User: The target is prephenate dehydratase from Streptomyces, possibly just one domain of it, and the binder is a 91-residue minibinder.

Target sequence: MLKQDVDYLVVANAYSGISEFYMDTRLSLAGVFVMDTPNYGIAGLPGGPVSDRPVVATHPAPRPLVDELLPSRFTDREILQVTSTSTAAQAVRDGVTDLALTTVPAAEAHGLEFISRKRFIRMLWSVFTLNGEIFVVPDDTAEAGRITHAHT

Starting binder: SRQERIRRYFRKAERLLNQMIAILQEMEDNPGLSGEERERLMEEFLRKFRRFFRTLRKMLREMDDEEEARRALRYLWDHATQETGVLFRLR

A model of the two together, with the target as the first chain:
């Protein structure tokens, strides 16, 4: 018999809307685990020189990384806030900004090159279910390296 | 054909995922929304979430190549992660 399917929402605890998931009575916290985010970095167009005072696109959540990662040769910068790390990368692609704080996958999708070192964030992730099933941490915490979702 | 059905399911799943992402972005961009407005958006999000997984299950039932299925799921996972920090897992 096919058991009733249990679908999981996995949400980064740093996600700005996380309280919507905790407070929704249709969702139950079923588990938690630690997993690293994708690498972030500051990216621009391939081989292109950049103004000494670049405009940097960033989503508000990782914005503190801009000043951490921006190479010291830049004496100033302007921030343009955008709605996602993908939109940040697209802003550079479209010529709206000089640079973006974005992730490796987003930069690759838009043909950008990183000009900074990269950094990930060790993140706590919450697992929610619709049917109240408790998510038991699979395979012990010793297998925290199994940090991607399972699939069939 | 089977491959045409798989492509249709994939496009539908991607469309549903993008709609879910847009709902989350609307709530993030509008912190002044009333509790009733937020409840309506969450109800729609969860409805699309159910349809998304139902569509994925139909797609996976048509696929007979485990590696192709893994690649499709990884793509959707990476897409959601890039946009929101919200991930989806099939049981």
């Amino acid at each position: 018999m096919l058991k009733q399917d249990v679908d999981y929402l996995v949400v980064a605890n740093a996600y700005s809307g996380i309280s919507e998931f905790y407070m929704d009575t249709r969702l139950s916290l079923a588990g938690v685990f630690v997993m690293d985010t994708p690498n972030y970095g500051i990216a621009g167009l391939p081989g292109g020189p950049v103004s000494d005072r670049p405009v940097v696109a960033t989503h508000p959540a990782p914005r503190p990384l801009v000043d951490e990662l921006l190479p010291s040769r830049f004496t100033d910068r302007e921030i343009l806030q955008v709605t996602s790390t993908s939109t940040a990368a697209q802003a550079v692609r479209d010529g709206v900004t000089d640079l973006a704080l974005t992730t490796v996958p987003a930069a690759e999708a838009h043909g950008l090159e990183f000009i900074s070192r990269k950094r990930f964030i060790r993140m706590l992730w919450s697992v929610f279910t619709l049917n109240g099933e408790i998510f038991v941490v699979p395979d012990d915490t010793a297998e925290a390296g199994r940090i991607t979702h399972a699939h069939t | 054909s089977r491959q045409e059905r798989i492509r249709r399911y994939f496009r539908k799943a991607e469309r549903l995922l993008n709609q879910m992402i847009a709902i989350l972005q609307e709530m993030e961009d509008n912190p002044g929304l009333s509790g009733e407005e937020r409840e309506r958006l969450m109800e729609e999000f969860l409805r699309k979430f159910r349809r998304f997984f139902r569509t994925l299950r139909k797609m996976l039932r048509e696929m007979d190549d485990e590696e192709e299925a893994r690649r499709a799921l990884r793509y959707l996972w990476d897409h959601a992660t890039q946009e929101t920090g919200v991930l989806f897992r099939l049981r």

What site does the binder cover?

Advisor: It lies against a target strand and the surface beside it. The binder's own strand and the loop before it pair with the backbone of target Tyr8, Val10 and Ala12. Its helices cover the target's hydrophobic Leu9, Phe21, Leu27, Met35 and Leu130, and form salt bridges with Asp5, Asp7, Glu20 and Arg26. All structures and outcomes here are computed predictions, not laboratory measurements. Each candidate is compared with the parent sequence, meaning the best design so far.

User: What does Ala69→Asp do in the binder's third helix?

Advisor: It is predicted to diminish binding. Ala69 has no lasting contact with the target, yet with Asp the binder cannot be placed reliably. The contacts do not explain why.

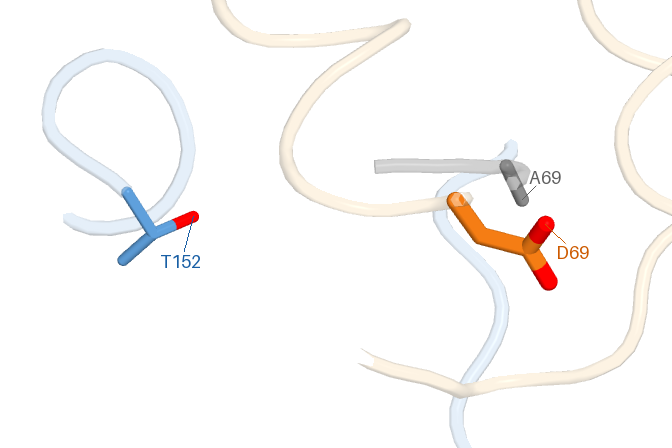
Binder Ala69→Asp, with the old side chain in gray, the new one in orange and target Thr152 in blue. The close-ups each come from a single predicted structure, whose polar contacts are dashed; some don't hold up in repeat predictions, and the text doesn't count them.

User: And Arg70→Tyr, next door?

Advisor: Predicted binding is reduced. Arg70 does not steadily engage the target, and the Tyr candidate has no dependable binding arrangement, so the loss cannot be traced to a particular contact.

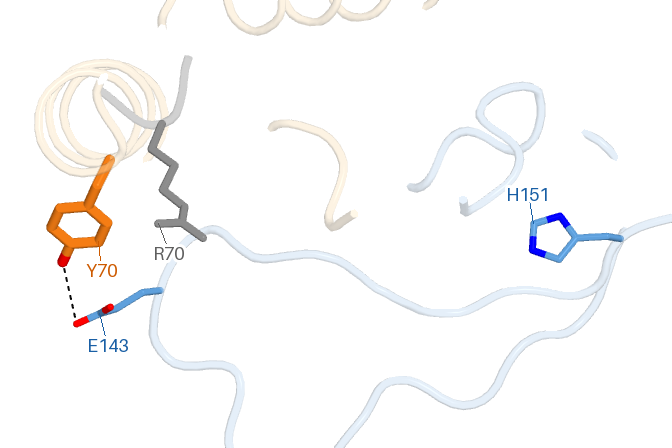
Binder Arg70→Tyr, with target Glu143 and His151.

User: What about Glu83→Asp, later in that helix?

Advisor: Predicted binding is unchanged. Glu83 hydrogen-bonds to target Ser84. The shorter Asp rests against Ser84 and bonds to the side chain and backbone of target Thr85, while binder Met42 loses contact with target Asp24. This hydroxyl-rich patch seems to suit either acid.

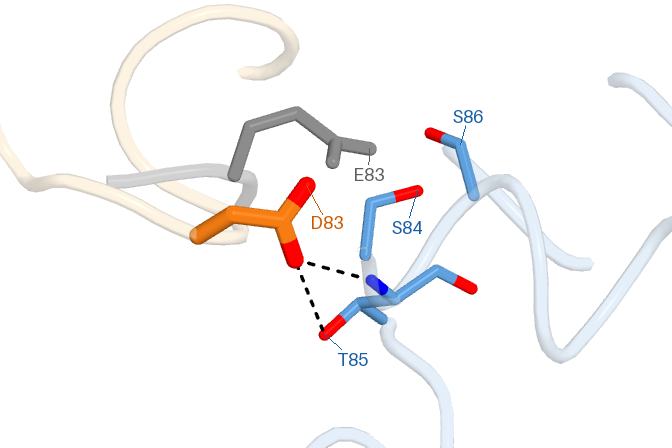
Binder Glu83→Asp near target Ser84, Thr85 and Ser86, with the old binder overlaid on the new pose.

User: How does Arg70→Gln fare?

Advisor: It leaves predicted binding about the same. Neither residue holds a target contact. The positive charge therefore looks dispensable, and the earlier loss probably reflects something about Tyr, perhaps its bulky ring.

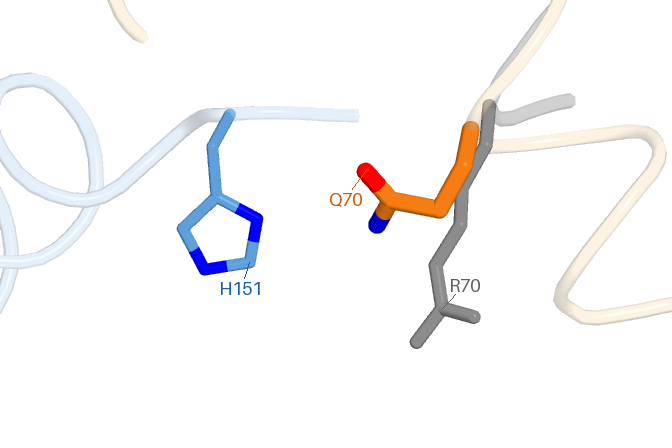
Binder Arg70→Gln, with target His151.

User: What happens with Leu60→Tyr in the second helix?

Advisor: This edit is predicted to diminish binding. Leu60 makes no consistent target contact, and with Tyr the binder's placement is uncertain. A larger, more polar residue might disturb the binder's own packing, but the contacts cannot settle that.

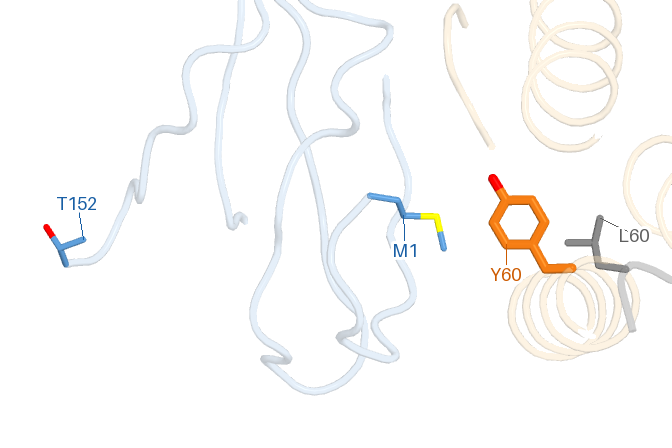
Binder Leu60→Tyr, with target Met1 and Thr152.

User: And Gln82→Val in the third helix?

Advisor: Predicted binding stays level. Gln82 only grazes target Thr85, Ser86, Thr103, Pro105 and Ala106. Val sits against Ser86 and makes a backbone hydrogen bond to Thr85, but the binder shifts and its Arg89 stops packing against target Tyr8. The gains and losses may cancel.

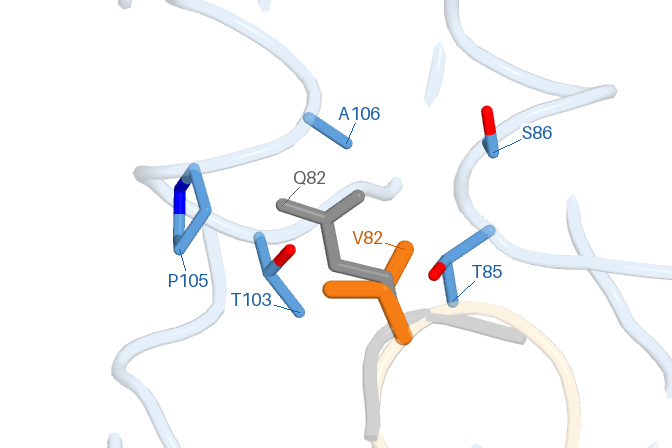
Binder Gln82→Val, with target Thr85, Ser86, Thr103, Pro105 and Ala106.

User: What does Phe88→Ile do in the binder's strand?

Advisor: It makes little difference to predicted binding. Phe88 lies against target Leu9, whereas Ile just brushes target Tyr8. The ring seems unnecessary, perhaps because other binder residues also cover Leu9.

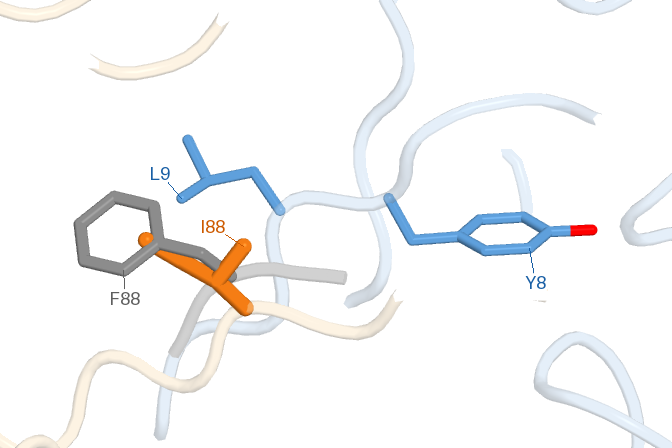
Binder Phe88→Ile, with target Tyr8 and Leu9.

User: How about Gln82→Leu?

Advisor: Predicted binding is essentially unchanged. Leu trades the glancing contacts of Gln for packing against target Pro38. Binder Glu83 gains hydrogen bonds to target Thr85, while binder Val86 loses contact with target Tyr15. As with Val, the contacts rearrange without a net benefit.

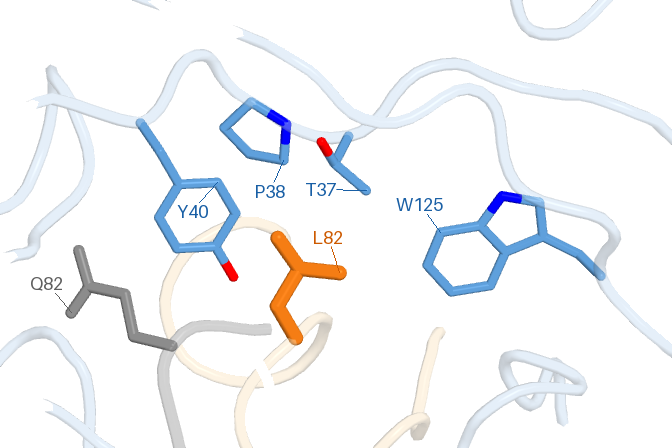
Binder Gln82→Leu near target Thr37, Pro38, Tyr40 and Trp125, with the old binder overlaid on the new pose.

User: And Leu90→Ile in the strand?

Advisor: The candidate matches the parent sequence in predicted binding. Leu90 only skims target Asp7 and Ile has no persistent contact, so there seems to be little at stake.

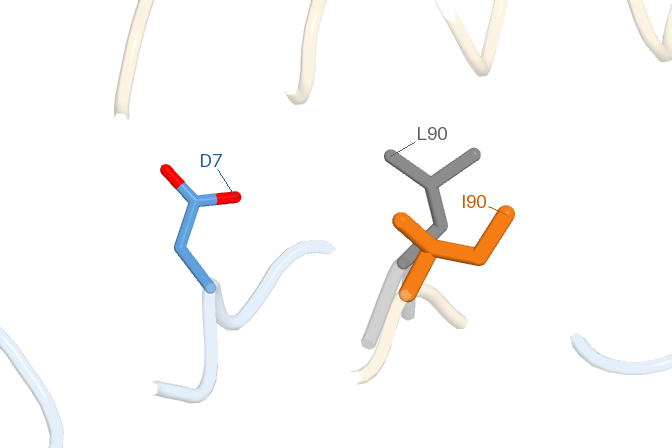
Binder Leu90→Ile, with target Asp7.

User: What about Phe49→Met in the second helix?

Advisor: Predicted binding holds steady. Phe49 presses against target Asp7, Leu9 and Leu130, and Met keeps the leucine contacts. A flexible hydrophobic chain apparently serves as well as the ring.

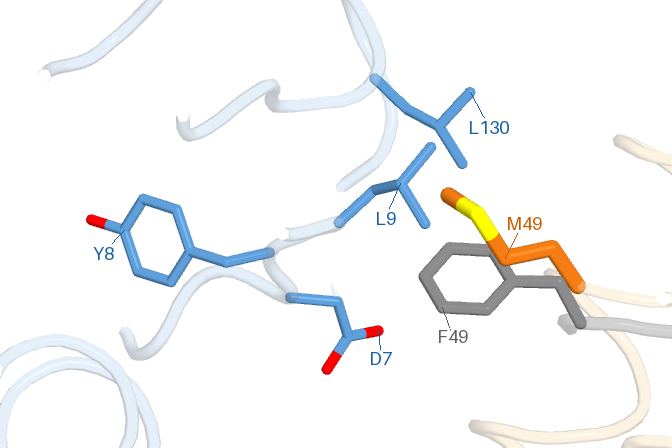
Binder Phe49→Met, with target Asp7, Tyr8, Leu9 and Leu130.

User: And Arg50→Phe beside it?

Advisor: Predicted binding is reduced. Arg50 rests on target Leu130, while the Phe candidate yields no trustworthy complex. Arg can lay its carbon chain on a leucine and leave its charged tip in water, an arrangement a rigid nonpolar ring probably cannot mimic.

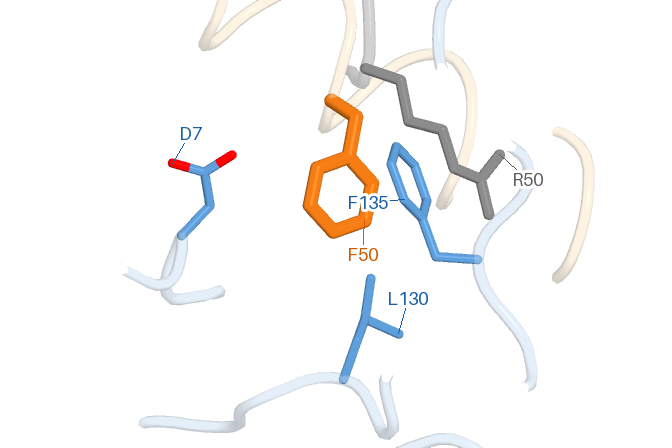
Binder Arg50→Phe, with target Asp7, Leu130 and Phe135.

User: What does Asp29→Thr do in the first helix?

Advisor: Predicted binding is unchanged. Neither short side chain keeps hold of the target, although binder Glu28 gains contact with target Tyr15. Simply removing the charge here seems to achieve little.

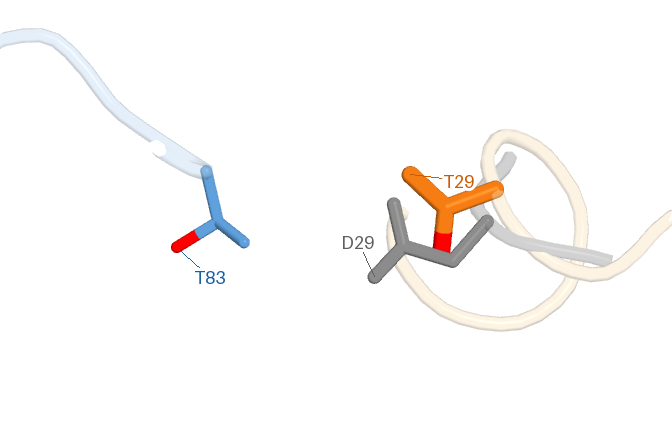
Binder Asp29→Thr, with target Thr83.

User: How does Trp77→Phe fare in the third helix?

Advisor: It is predicted to diminish binding. Trp77 lies against target Met35, and with Phe the binder finds no reliable position. The broader Trp ring may cover hydrophobic surface that Phe cannot. The starting binder is still the parent sequence.

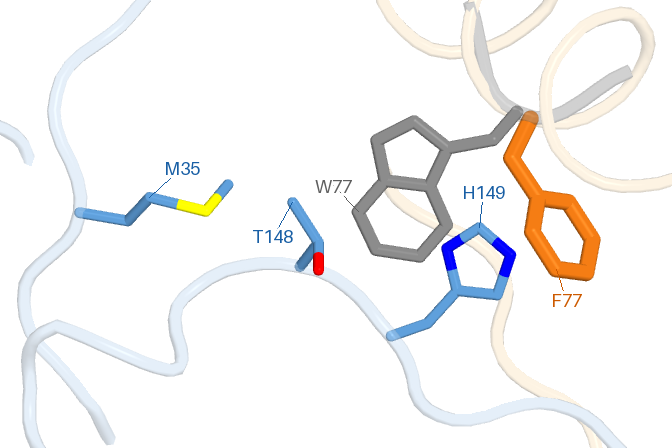
Binder Trp77→Phe near target Met35, Thr148 and His149, with the candidate overlaid on the earlier design's pose.

User: What about Phe49→Ala?

Advisor: This edit is predicted to boost binding, and the candidate becomes the parent sequence. Ala gives up the contacts of Phe49 with target Asp7, Leu9 and Leu130. The binder shifts, however, and its Phe53, a helical turn away, now reaches both leucines, while its Arg89 loses packing against target Tyr8. A small residue plausibly makes room for this fit, whereas Phe and Met occupy the patch themselves.

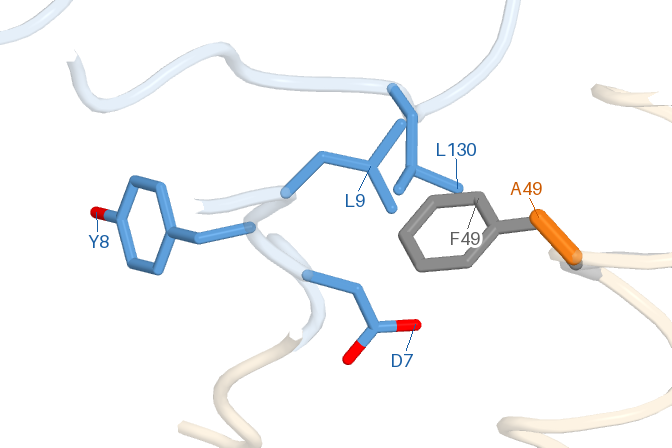
Binder Phe49→Ala, with target Asp7, Tyr8, Leu9 and Leu130.

User: And Asp29→Gln?

Advisor: Predicted binding is improved, so Gln29 joins Ala49 in the parent sequence. Asp has no stable target contact, while Gln lightly touches target Thr83 and the binder shifts again. Extra reach may matter, since the shorter Thr brings no gain, albeit in the starting binder. So faint a contact is at best a partial explanation.

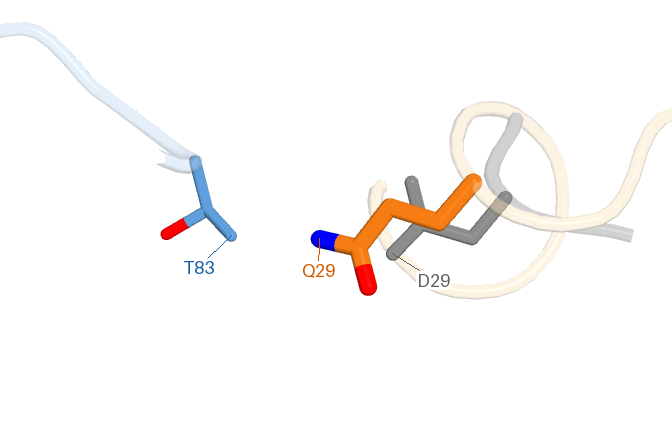
Binder Asp29→Gln, with target Thr83.

User: What happens with Leu87→Gly in the strand?

Advisor: It is predicted to boost binding and is carried forward. Leu87 pairs with the backbone of target Val10 and leans on target Trp125; Gly keeps only the backbone hydrogen bond. Binder Trp77 now packs against both Val10 and Trp125, and binder Arg57 bonds to the backbone of target Val6. Binder Leu24 and Thr81 lose their contacts with target Tyr15 and Pro38, respectively. Gly usually suits strands poorly, but here removing the side chain may let Trp77 settle onto the target.

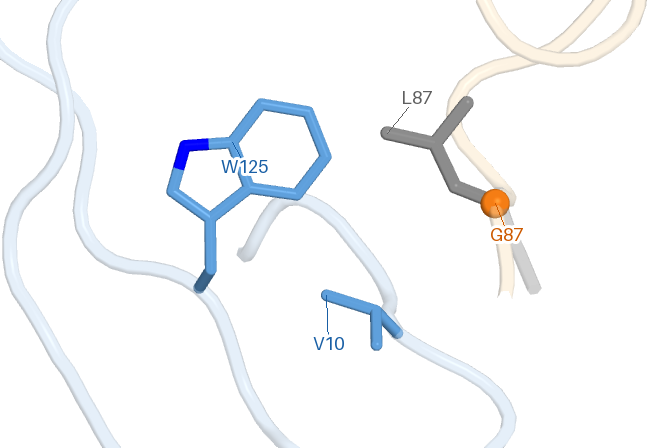
Binder Leu87→Gly, with target Val10 and Trp125.

User: And Gly87→Ser at the same position?

Advisor: Predicted binding is about the same, so Gly stays. Ser preserves the backbone bond to target Val10. This suggests that smallness matters more than the particular flexibility of Gly.

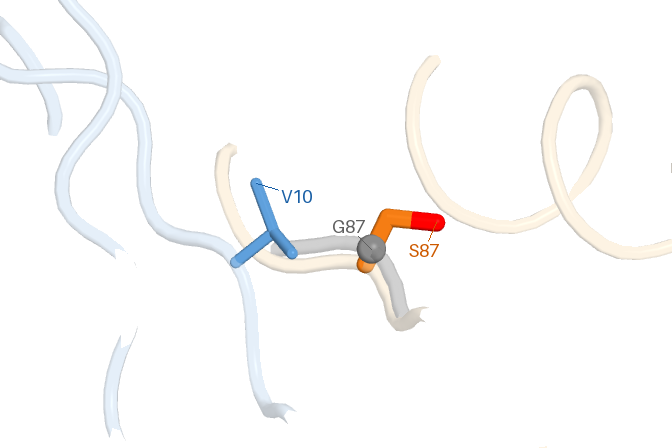
Binder Gly87→Ser, with target Val10.

User: What does Gln29→His do?

Advisor: It leaves predicted binding unchanged, and Gln is retained. In the current parent sequence Gln29 packs against target Thr83, and His does likewise. Either polar side chain seems long enough to reach that loop.

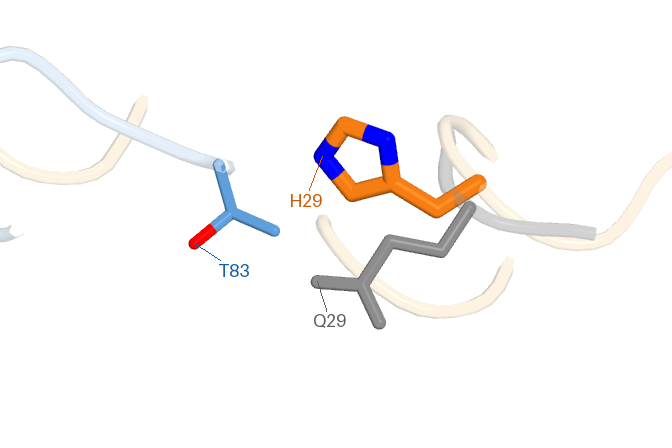
Binder Gln29→His, with target Thr83.

User: Which design is best overall?

Advisor: The one carrying Phe49→Ala, Asp29→Gln and Leu87→Gly. Its predicted binding is greatly improved over the start, and its interface is modelled with confidence.

Final binder: SRQERIRRYFRKAERLLNQMIAILQEMEQNPGLSGEERERLMEEFLRKARRFFRTLRKMLREMDDEEEARRALRYLWDHATQETGVGFRLR

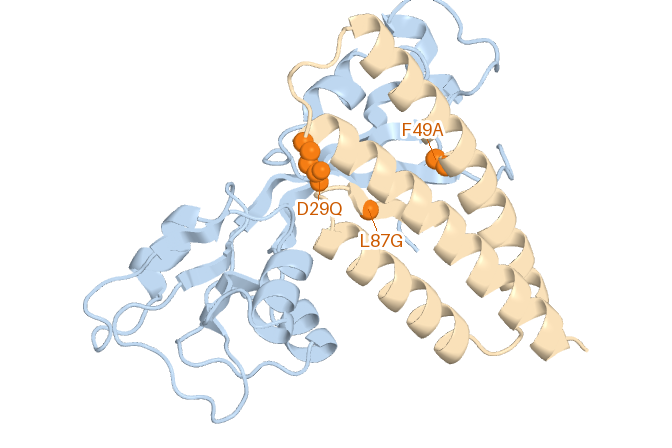
The whole final complex, with the target in pale blue, the binder in pale orange and the side chains that differ from the start as orange spheres.

User: What does this target want from a binder?

Advisor: The predictions favor backbone pairing flanked by hydrophobic packing. Binder Gly85, Gly87, Arg89 and Arg91 pair with target Ala12, Val10, Tyr8 and Val6. Binder Trp77 covers target Val10, Met35 and Trp125, binder Phe53 covers target Leu9 and Leu130, and binder Leu24, Phe45 and Val86 gather around target Phe21. Small residues, Ala at binder position 49 and Gly or Ser at 87, are favored, probably because they make room for Phe53 and Trp77.

Around that core, the favored design is polar. Binder Arg38 forms a salt bridge with target Glu20, and binder Arg57 with target Asp5 and Asp7, though no candidate tests these. Binder position 29 does best with Gln or His against target Thr83, and position 83 accepts either acid beside target Ser84.

The predictions argue against keeping bulk at binder positions 49 and 87, shrinking Trp77 to Phe, or replacing Arg50 with Phe. They also disfavor Tyr at 60 or 70 and Asp at 69, even though the original residues there make no steady contact with the target.